Q: The target is the Pathogenicity locus protein.

Target sequence: MPSKSAHRDELQRIPGVGPSLAADLRLLGFPSIQSLRGADPVAMYERLSEMTGVHQDRCVLYVFRCAVYFASEPEHDADLLLWWSWKDDGAAYQPGRAGAC

Starting binder: QLRLDFTEEEYREYEEGFEFFMDHIRKRGPDPEAALRFFRDMDPESFLQVFEAMLDSIDVSTLSPKERERYRKMRENPEDYAEFINLRILNQ

This is the structural model for those sequences.
Amino acid sequence: MPSKSAHRDELQRIPGVGPSLAADLRLLGFPSIQSLRGADPVAMYERLSEMTGVHQDRCVLYVFRCAVYFASEPEHDADLLLWWSWKDDGAAYQPGRAGAC
Amino acid sequence: QLRLDFTEEEYREYEEGFEFFMDHIRKRGPDPEAALRFFRDMDPESFLQVFEAMLDSIDVSTLSPKERERYRKMRENPEDYAEFINLRILNQ
């Protein structure tokens, strides 16, 4: 049975992704959250600028970093769901950094 | 357009919450104008998600007494504050 609530794009579940950026992700070849696993945010950012012919704000890169993180991890830290935490090329996210053995 | 049934006291309190939110963006965001463009593209559920994540990320022990009181009020009614802040951004 088709869901009447399916009109909201699943990509918008990603923090920082509204309708416009969801369309951009689909344009880049990412039709689902799972399709972002293993993607390269820098390549996505550069490709989007190339495809549109328009310089993209640096915040788009930060959102792409957050999006790949969101898609790749089963659980998420609140700090890392804020795209402005990703301005330093993922320095806020380092697997095994917590010093756990 | 903001909600018409705010009392003057409620409006003042929500406006203080908006200022708290914008101050956080100025301190931690790369560029407030760029951040605002992203907030304007979000549906209400996405904005609430970001707002709650922001609140979850804050170490309350680093806040001044005034900031702590604002934080406490936002935590008590996060959906109301998110709605106000979202509409305030959209009406800019």
């Amino acid at each position: 049975m088709p869901s009447k609530s399916a009109h909201r794009d699943e990509l918008q579940r990603i923090p920082g992704v509204g309708p416009s950026l969801a369309a951009d992700l689909r344009l880049l070849g990412f039709p689902s959250i799972q399709s972002l696993r293993g993607a390269d945010p820098v390549a996505m950012y550069e490709r989007l600028s190339e495809m549109t012919g328009v310089h993209q704000d640096r915040c788009v890169l930060y959102v792409f970093r957050c999006a790949v993180y969101f898609a790749s991890e089963p659980e998420h830290d609140a700090d890392l769901l804020l795209w402005w935490s990703w301005k330093d090329d993922g320095a806020a996210y380092q697997p095994g950094r917590a010093g756990a053995c | 357009q903001l909600r018409l049934d705010f009392t003057e006291e409620e409006y003042r309190e929500y406006e203080e919450g908006f200022e708290f939110f914008m101050d956080h963006i100025r301190k931690r965001g790369p560029d407030p104008e760029a951040a605002l463009r992203f907030f304007r593209d979000m549906d209400p559920e996405s904005f609430l998600q970001v707002f709650e994540a922001m609140l979850d990320s804050i170490d309350v022990s680093t806040l001044s007494p005034k900031e702590r009181e604002r934080y406490r009020k936002m935590r008590e009614n996060p959906e109301d504050y998110a709605e106000f802040i979202n509409l305030r951004i959209l009406n800019q």

A: All structures and changes in binding here are computed, not measured.

Q: Would F38->Q + D41->Q + Q49->M + D56->E in the binder count as affinity-maturing?

A: No, predicted affinity stays flat, and the starting binder remains the baseline. Binder Q38 keeps target C59, V63 and W83 but loses L21 and V60, while Q41 gives up hydrogen bonding to target S20. Binder M49 trades a hydrogen bond to target R13's backbone for packing, and E56 stays peripheral. None of the replaced side chains seems indispensable.

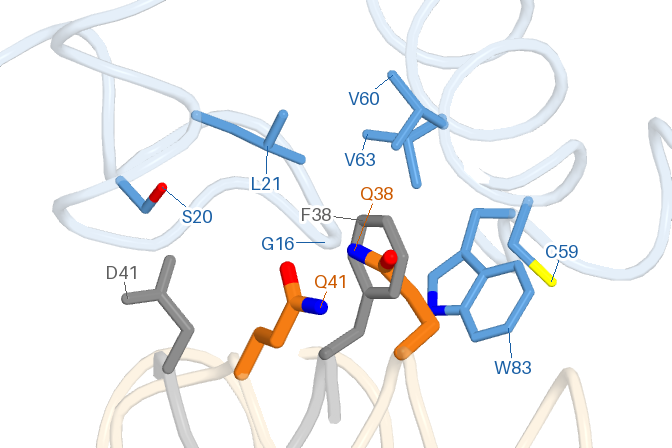
F38->Q + D41->Q near target S20, C59 and W83, with old side chains gray, new ones orange and target residues blue. Here and below, any dashes link polar atoms that lie close in one sampled model; some don't hold up in repeat predictions, and the text doesn't count them.

Q: Claim: P30->G + D41->G + F51->L + N91->Q makes a better binder than the baseline. Agree or disagree?

A: Disagree; it is predicted to bind far worse, with no reliable placement on the target. Binder P30 normally rests against target C59, Y62 and W84, so glycine may remove packing and loosen that loop. Binder F51 and N91 lack stable target contacts, though changing them could affect the fold.

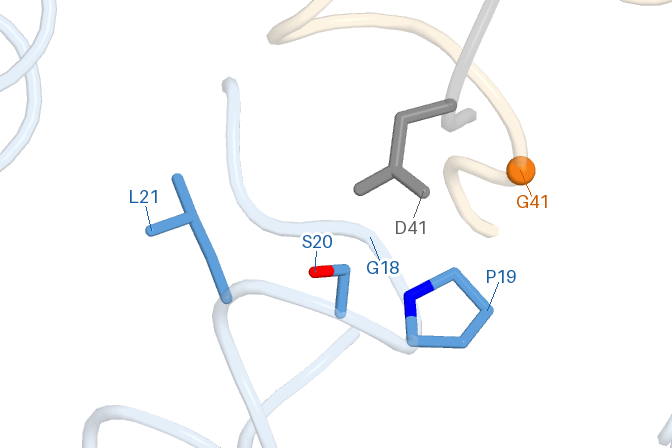
D41->G beside target G18, P19 and S20.

Q: Can I25->W + R28->F + D41->V out-bind the baseline?

A: No, it is predicted to fall far short, and its docking is uncertain. In the baseline's first helix, I25 touches target W84 and R28 makes a backbone hydrogen bond with target K87. Large rings might crowd this spot, but the effect of D41->V cannot be separated out.

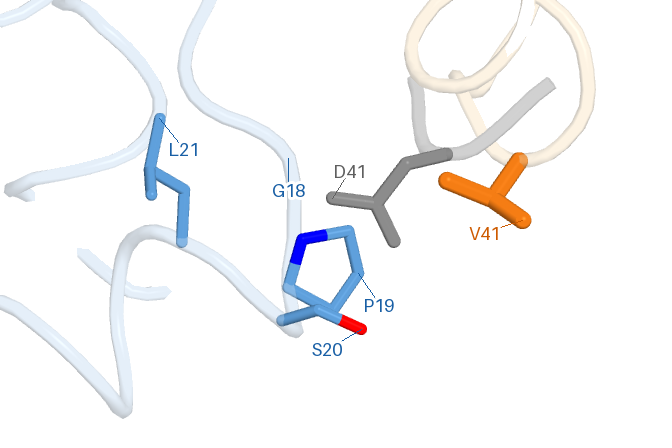
D41->V near target G18 and S20, overlaid on the baseline's pose.

Q: Would I25->F + R28->M + A34->R + D43->Y mature affinity?

A: No, it sharply erodes predicted affinity, and no convincing complex forms. Tyrosine cannot reproduce the salt bridge from binder D43 to target R8, and the binder positions facing target W84 and K87 change again. Either disturbance could contribute.

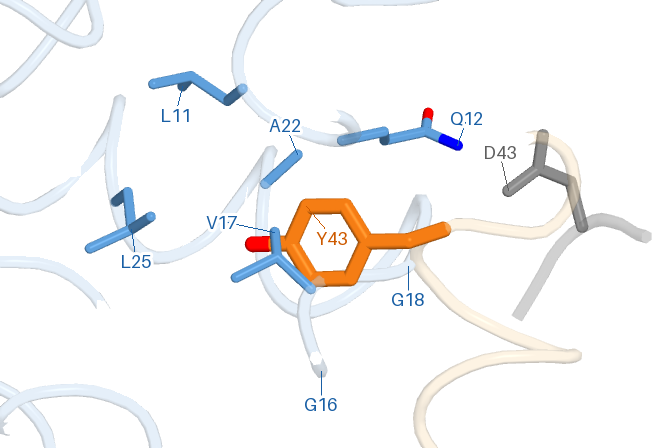
D43->Y near target Q12, V17 and G18, overlaid on the baseline's pose.

Q: Claim: R28->I + P30->Y + A34->K improves on the baseline. Agree or disagree?

A: Disagree; modelled binding is far worse. Binder Y30 keeps proline's partners, adds target W83 and hydrogen-bonds to the target W84 backbone. However, binder I28 meets target W84 in place of the bond to K87, the salt bridge from binder R37 to target D57 disappears, and binder M42 and V50 leave target W83. Binder K34 only grazes target D57. The losses plausibly outweigh the tyrosine's gains.

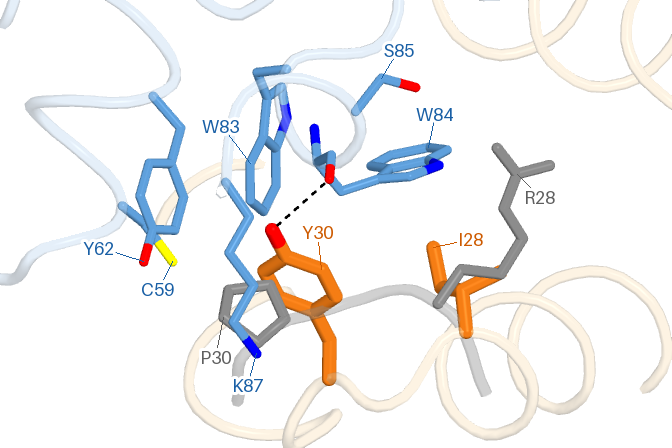
P30->Y + R28->I among target Y62, W83, W84 and K87.

Q: Can H24->F + G29->A + M42->W + E45->D bind more tightly than the baseline?

A: No, it falls short in the prediction. Binder F24 stays on target W84, A29 settles against it too, and binder W42 adds target G18 to G16 and W83. Binder D45 loses the salt bridge to target R8 while still touching it. With packing maintained or extended, the contacts give no clear cause.

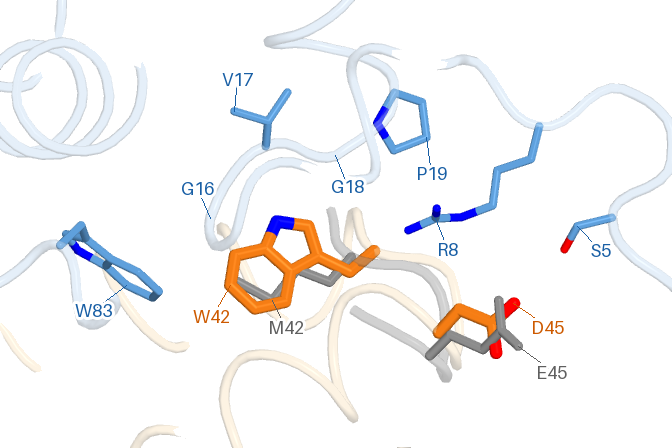
M42->W + E45->D near target R8, G16, G18 and W83.

Q: Is A34->H + E45->I + D56->E an affinity-maturing change?

A: No, computed affinity is about level, so the baseline stays. Previously marginal, binder position 34 now hydrogen-bonds to target D57, and position 56 rests on target A78. Binder I45 touches target R8 without a salt bridge, suggesting that this bridge is dispensable or that the new contacts compensate.

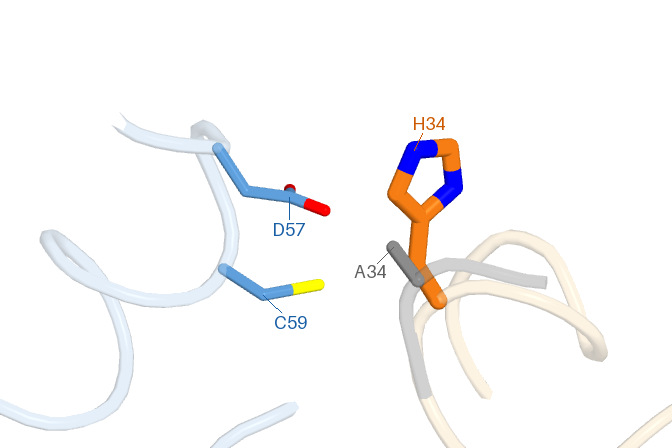
A34->H beside target D57 and C59.

Q: Claim: R28->I + F38->Y + Q49->W binds better than the baseline. Agree or disagree?

A: Disagree; it is expected to bind far worse, and its position is unresolved. Binder F38 occupies a nonpolar patch of target L21, C59, V60, V63 and W83. Since a mutant with glutamine there holds level, tyrosine's extra length is a likelier problem than its polarity. The other mutations may also disrupt hydrogen bonds to target K87 and R13.

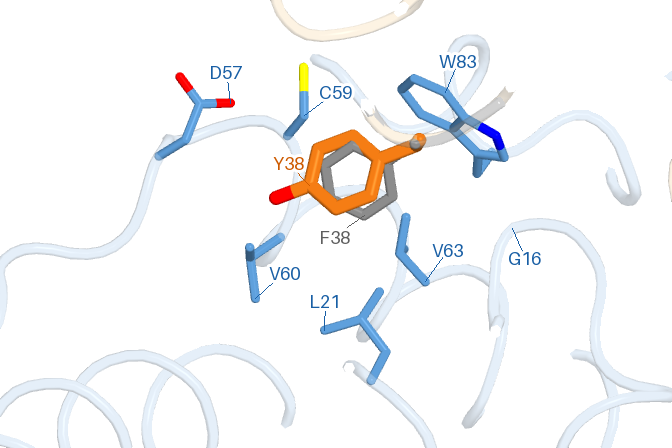
F38->Y among target L21, C59, V60, V63 and W83.

Q: Can A34->V + F38->K + E45->K out-bind the baseline?

A: No, it falls far behind in the prediction, without a dependable binding mode. Binder K38 would bring a charge into that nonpolar patch, while K45 would face positively charged target R8. Both are plausible penalties.

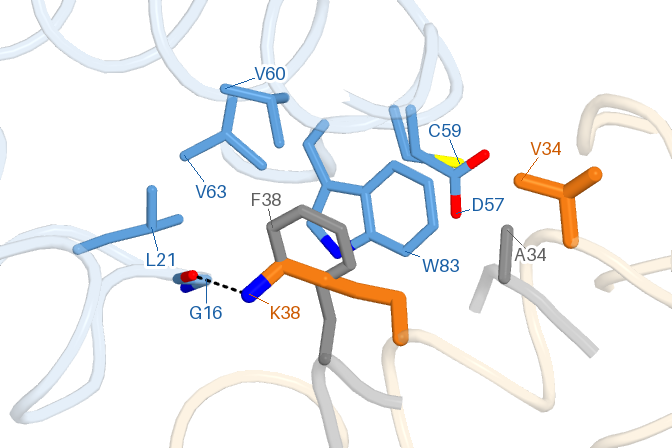
F38->K + A34->V near target D57, C59, V60 and W83.

Q: Would H24->N + G29->V + A34->K be considered affinity-maturing?

A: No, predicted affinity drops steeply, and the new contacts cannot be trusted. Asparagine removes the binder H24 ring that lies against target W84. Valine may also strain the loop at binder G29, since glycine allows backbone shapes that branched residues resist.

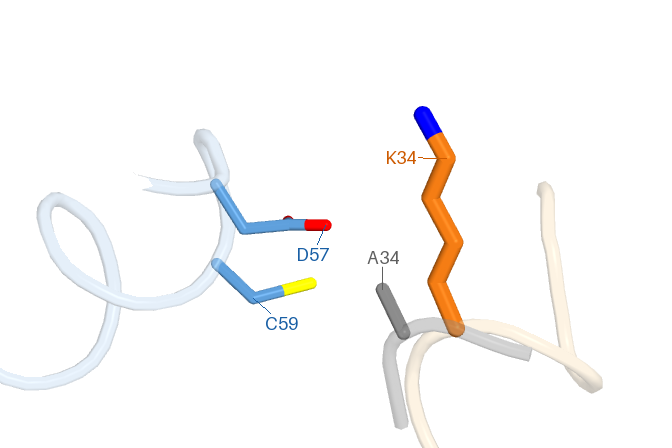
A34->K beside target D57 and C59.

Q: Claim: D41->P + M42->F + D43->N + A53->G is the better binder. Agree or disagree?

A: Disagree; computed binding is much weaker, with no settled arrangement. Proline and glycine could destabilize the binder's second and third helices, where D41 meets target S20 and A53 meets target L82. Binder N43 also lacks the charge for a salt bridge to target R8.

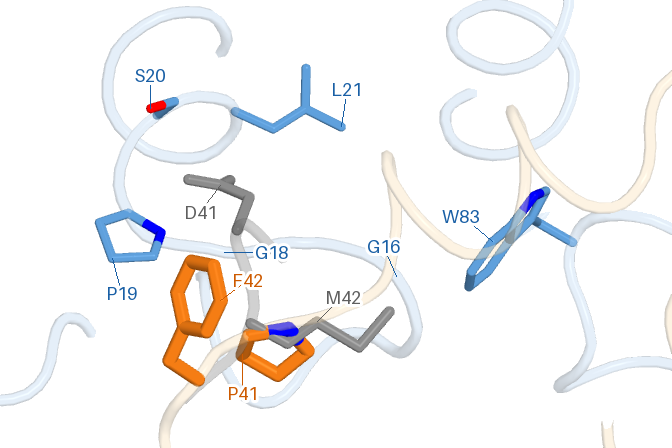
M42->F + D41->P near target G16, S20 and W83, overlaid on the baseline's pose.

Q: Can D41->G + V50->F + M54->E + D56->A beat the baseline?

A: No, it is predicted to fall well short and finds no reliable fit. Binder V50 sits against target W83 and W84, where phenylalanine may be too bulky. Binder E54 would also put a charge near nonpolar target L82.

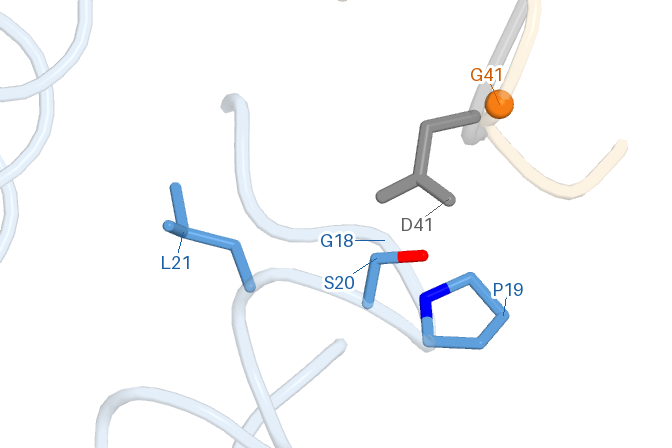
D41->G near target G18 and S20, overlaid on the baseline's pose.

Q: Does I25->F + A35->M + D41->N mature affinity?

A: No, it greatly erodes modelled affinity and leaves the complex uncertain. Binder I25 contacts target W84, and A35 just reaches target W83. Enlarging both could crowd those tryptophans, though no single mutation is isolated.

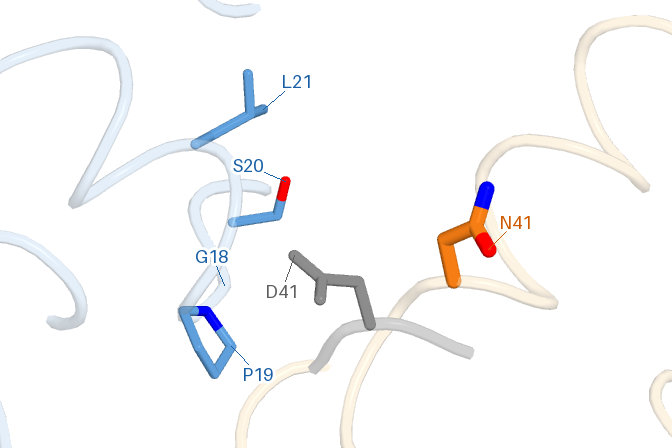
D41->N beside target G18, P19 and S20.

Q: Claim: H24->F + P44->F + A53->V binds better than the baseline. Agree or disagree?

A: Agree, it is predicted to bind better and becomes the baseline. Binder V53 reaches target A78 and L81 as well as alanine's partner, L82. Binder F24 adds target L82 to W84, while position 44 has no lasting target contact before or after. Fuller coverage of this nonpolar stretch may explain the gain, but the credit belongs to the set.

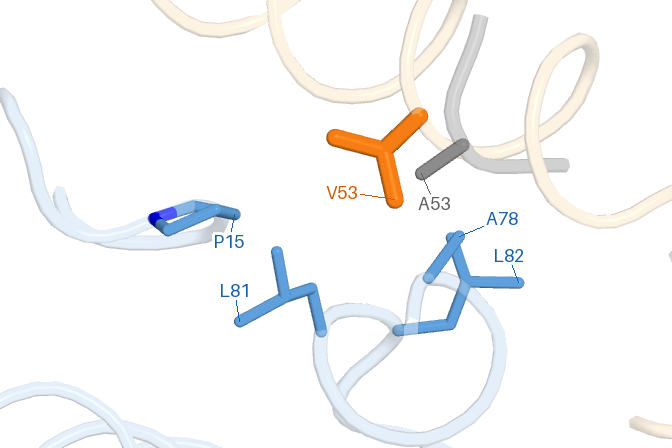
A53->V among target P15, A78, L81 and L82.

Q: Can I25->Y + D43->N + Q49->V out-bind this new baseline?

A: No, its predicted binding falls short. Binder V49 keeps target P15 but cannot make glutamine's hydrogen bond to the target R13 backbone, and binder Y25 loses target W84. Binder N43 preserves this baseline's contacts with target Q12 and P19, although binder S46 loses its bond to target R8. The losses may add up.

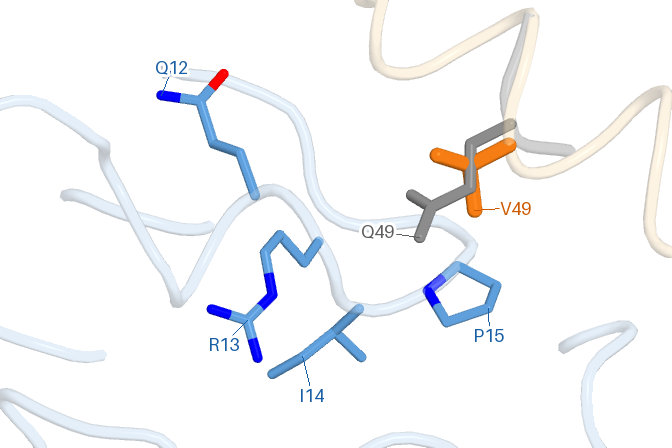
Q49->V beside target R13 and P15.

Q: Would G29->R + E45->D + Q49->E + V50->L count as affinity-maturing?

A: No, expected affinity erodes badly. Binder E49 leaves target R13 and P15 for a salt bridge with target R8, which binder D45 now hardly reaches. Hydrogen bonding to target Q12 is lost from binder D43 and shifts to Q12's backbone for binder S46. Binder R29 leans on target W84, and L50 retains target W83. The new salt bridge apparently cannot compensate for the rearrangement.

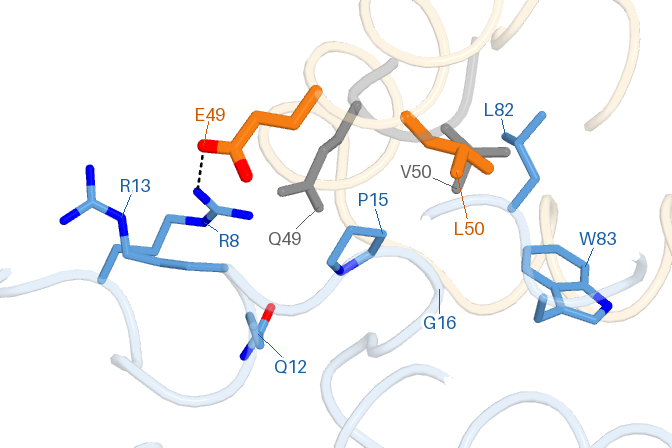
V50->L + Q49->E near target R8, R13, P15 and W83.

Q: Claim: F24->L + R37->K + V53->S improves on the baseline. Agree or disagree?

A: Disagree; it is predicted to bind worse. Binder L24 loses target L82 and W84, and the small, polar S53 only skims target A78, L81 and L82. Binder K37 keeps its charge but loses the salt bridge to target D57, perhaps because it lacks arginine's reach and forked tip.

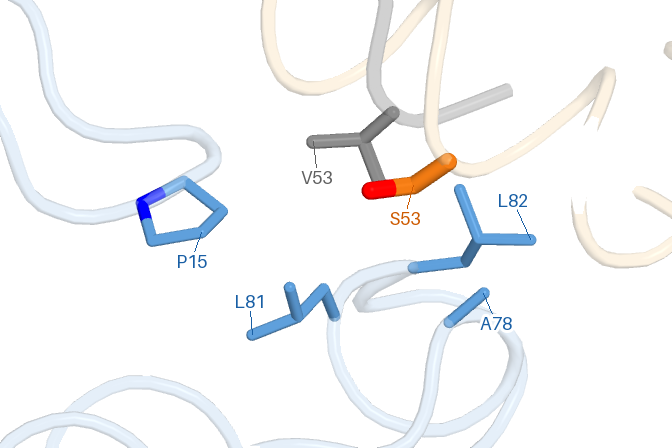
V53->S among target A78, L81 and L82.

Q: Can F24->H + P30->M + F38->M + E45->D out-bind the baseline?

A: Yes, the prediction says it can, and it becomes the baseline. Where binder P30 touches only target W84 in the previous baseline, M30 spans target C59, Y62, W84 and K87. Binder R28 and M54 also gain packing against target W84, with M54 reaching L82 too. Meanwhile, binder M38 keeps target C59, V60 and W83 but releases L21 and V63; binder H24 gives up target L82, and D45 leaves target R8. Better enclosure of target W84 may outweigh those losses.

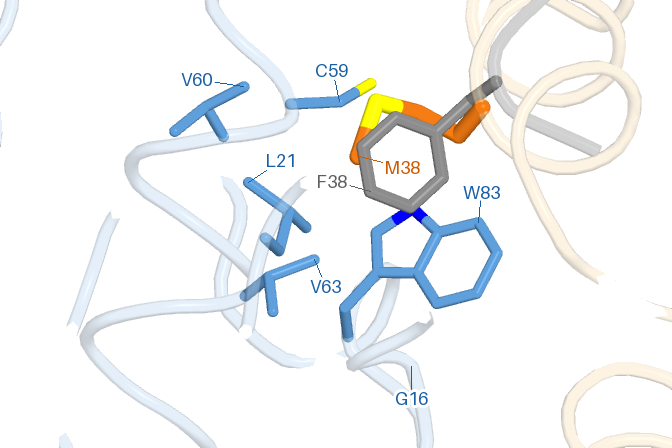
F38->M among target L21, C59, V60, V63 and W83.

Q: Would H24->S + D43->Y + S46->D + Q49->G mature affinity?

A: No, predicted affinity falls sharply, with no credible docking. Binder S24 lacks the ring that meets target W84, and G49 removes the side chain that engages target R13 and P15. The other mutations could disturb binder D43's packing with target P19 and S46's hydrogen bond to target Q12.

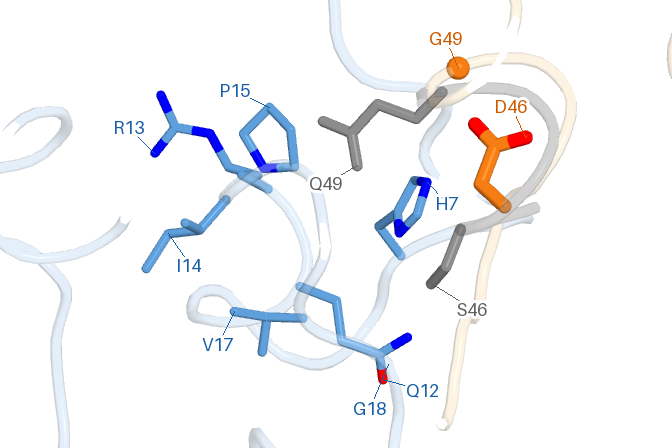
S46->D + Q49->G near target Q12, R13 and P15, overlaid on the baseline's pose.

Q: Which design comes out best overall?

A: The one carrying P30->M + F38->M + P44->F + E45->D + A53->V, with position 24 back to histidine. It is predicted to bind far better than the starting binder, with a confidently modelled interface.

Final binder: QLRLDFTEEEYREYEEGFEFFMDHIRKRGMDPEAALRMFRDMDFDSFLQVFEVMLDSIDVSTLSPKERERYRKMRENPEDYAEFINLRILNQ

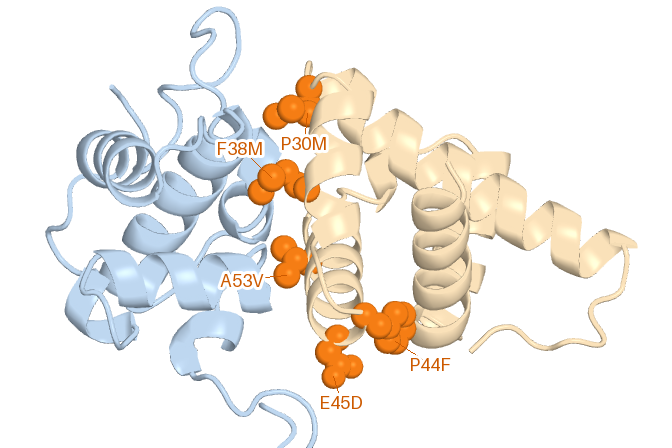
The final complex, with the target pale blue, the binder pale orange and side chains that differ from the start as orange spheres.

Q: What does this target want from a binder?

A: The predictions favor a largely nonpolar cradle around target W83 and W84, built from binder H24, I25, M30, M38, F39, M42, V50 and M54. Flexible methionines at binder 30 and 38 also cover the patch around target C59, while a compact hydrophobic residue at 53 fits target P15, A78, L81 and L82.

Around that core, they favor binder R37 paired with target D57, and binder R28, which in the final design packs against target W84, forms a salt bridge with D79 and hydrogen-bonds to S85. Neutral polar binder residues S46 and Q49 supply hydrogen bonds to target Q12 and the R13 backbone. The original salt bridge from binder E45 appears optional.

They disfavor mutants with aromatics at binder 25 or 42, larger residues at 29 or 50, lysine or tyrosine at 38, glycine or serine at 53, or replacements for R28 and R37. New glycines or prolines in the contacting helices also accompany poor predictions. Because the mutations all come in groups, these preferences for individual positions remain inferences.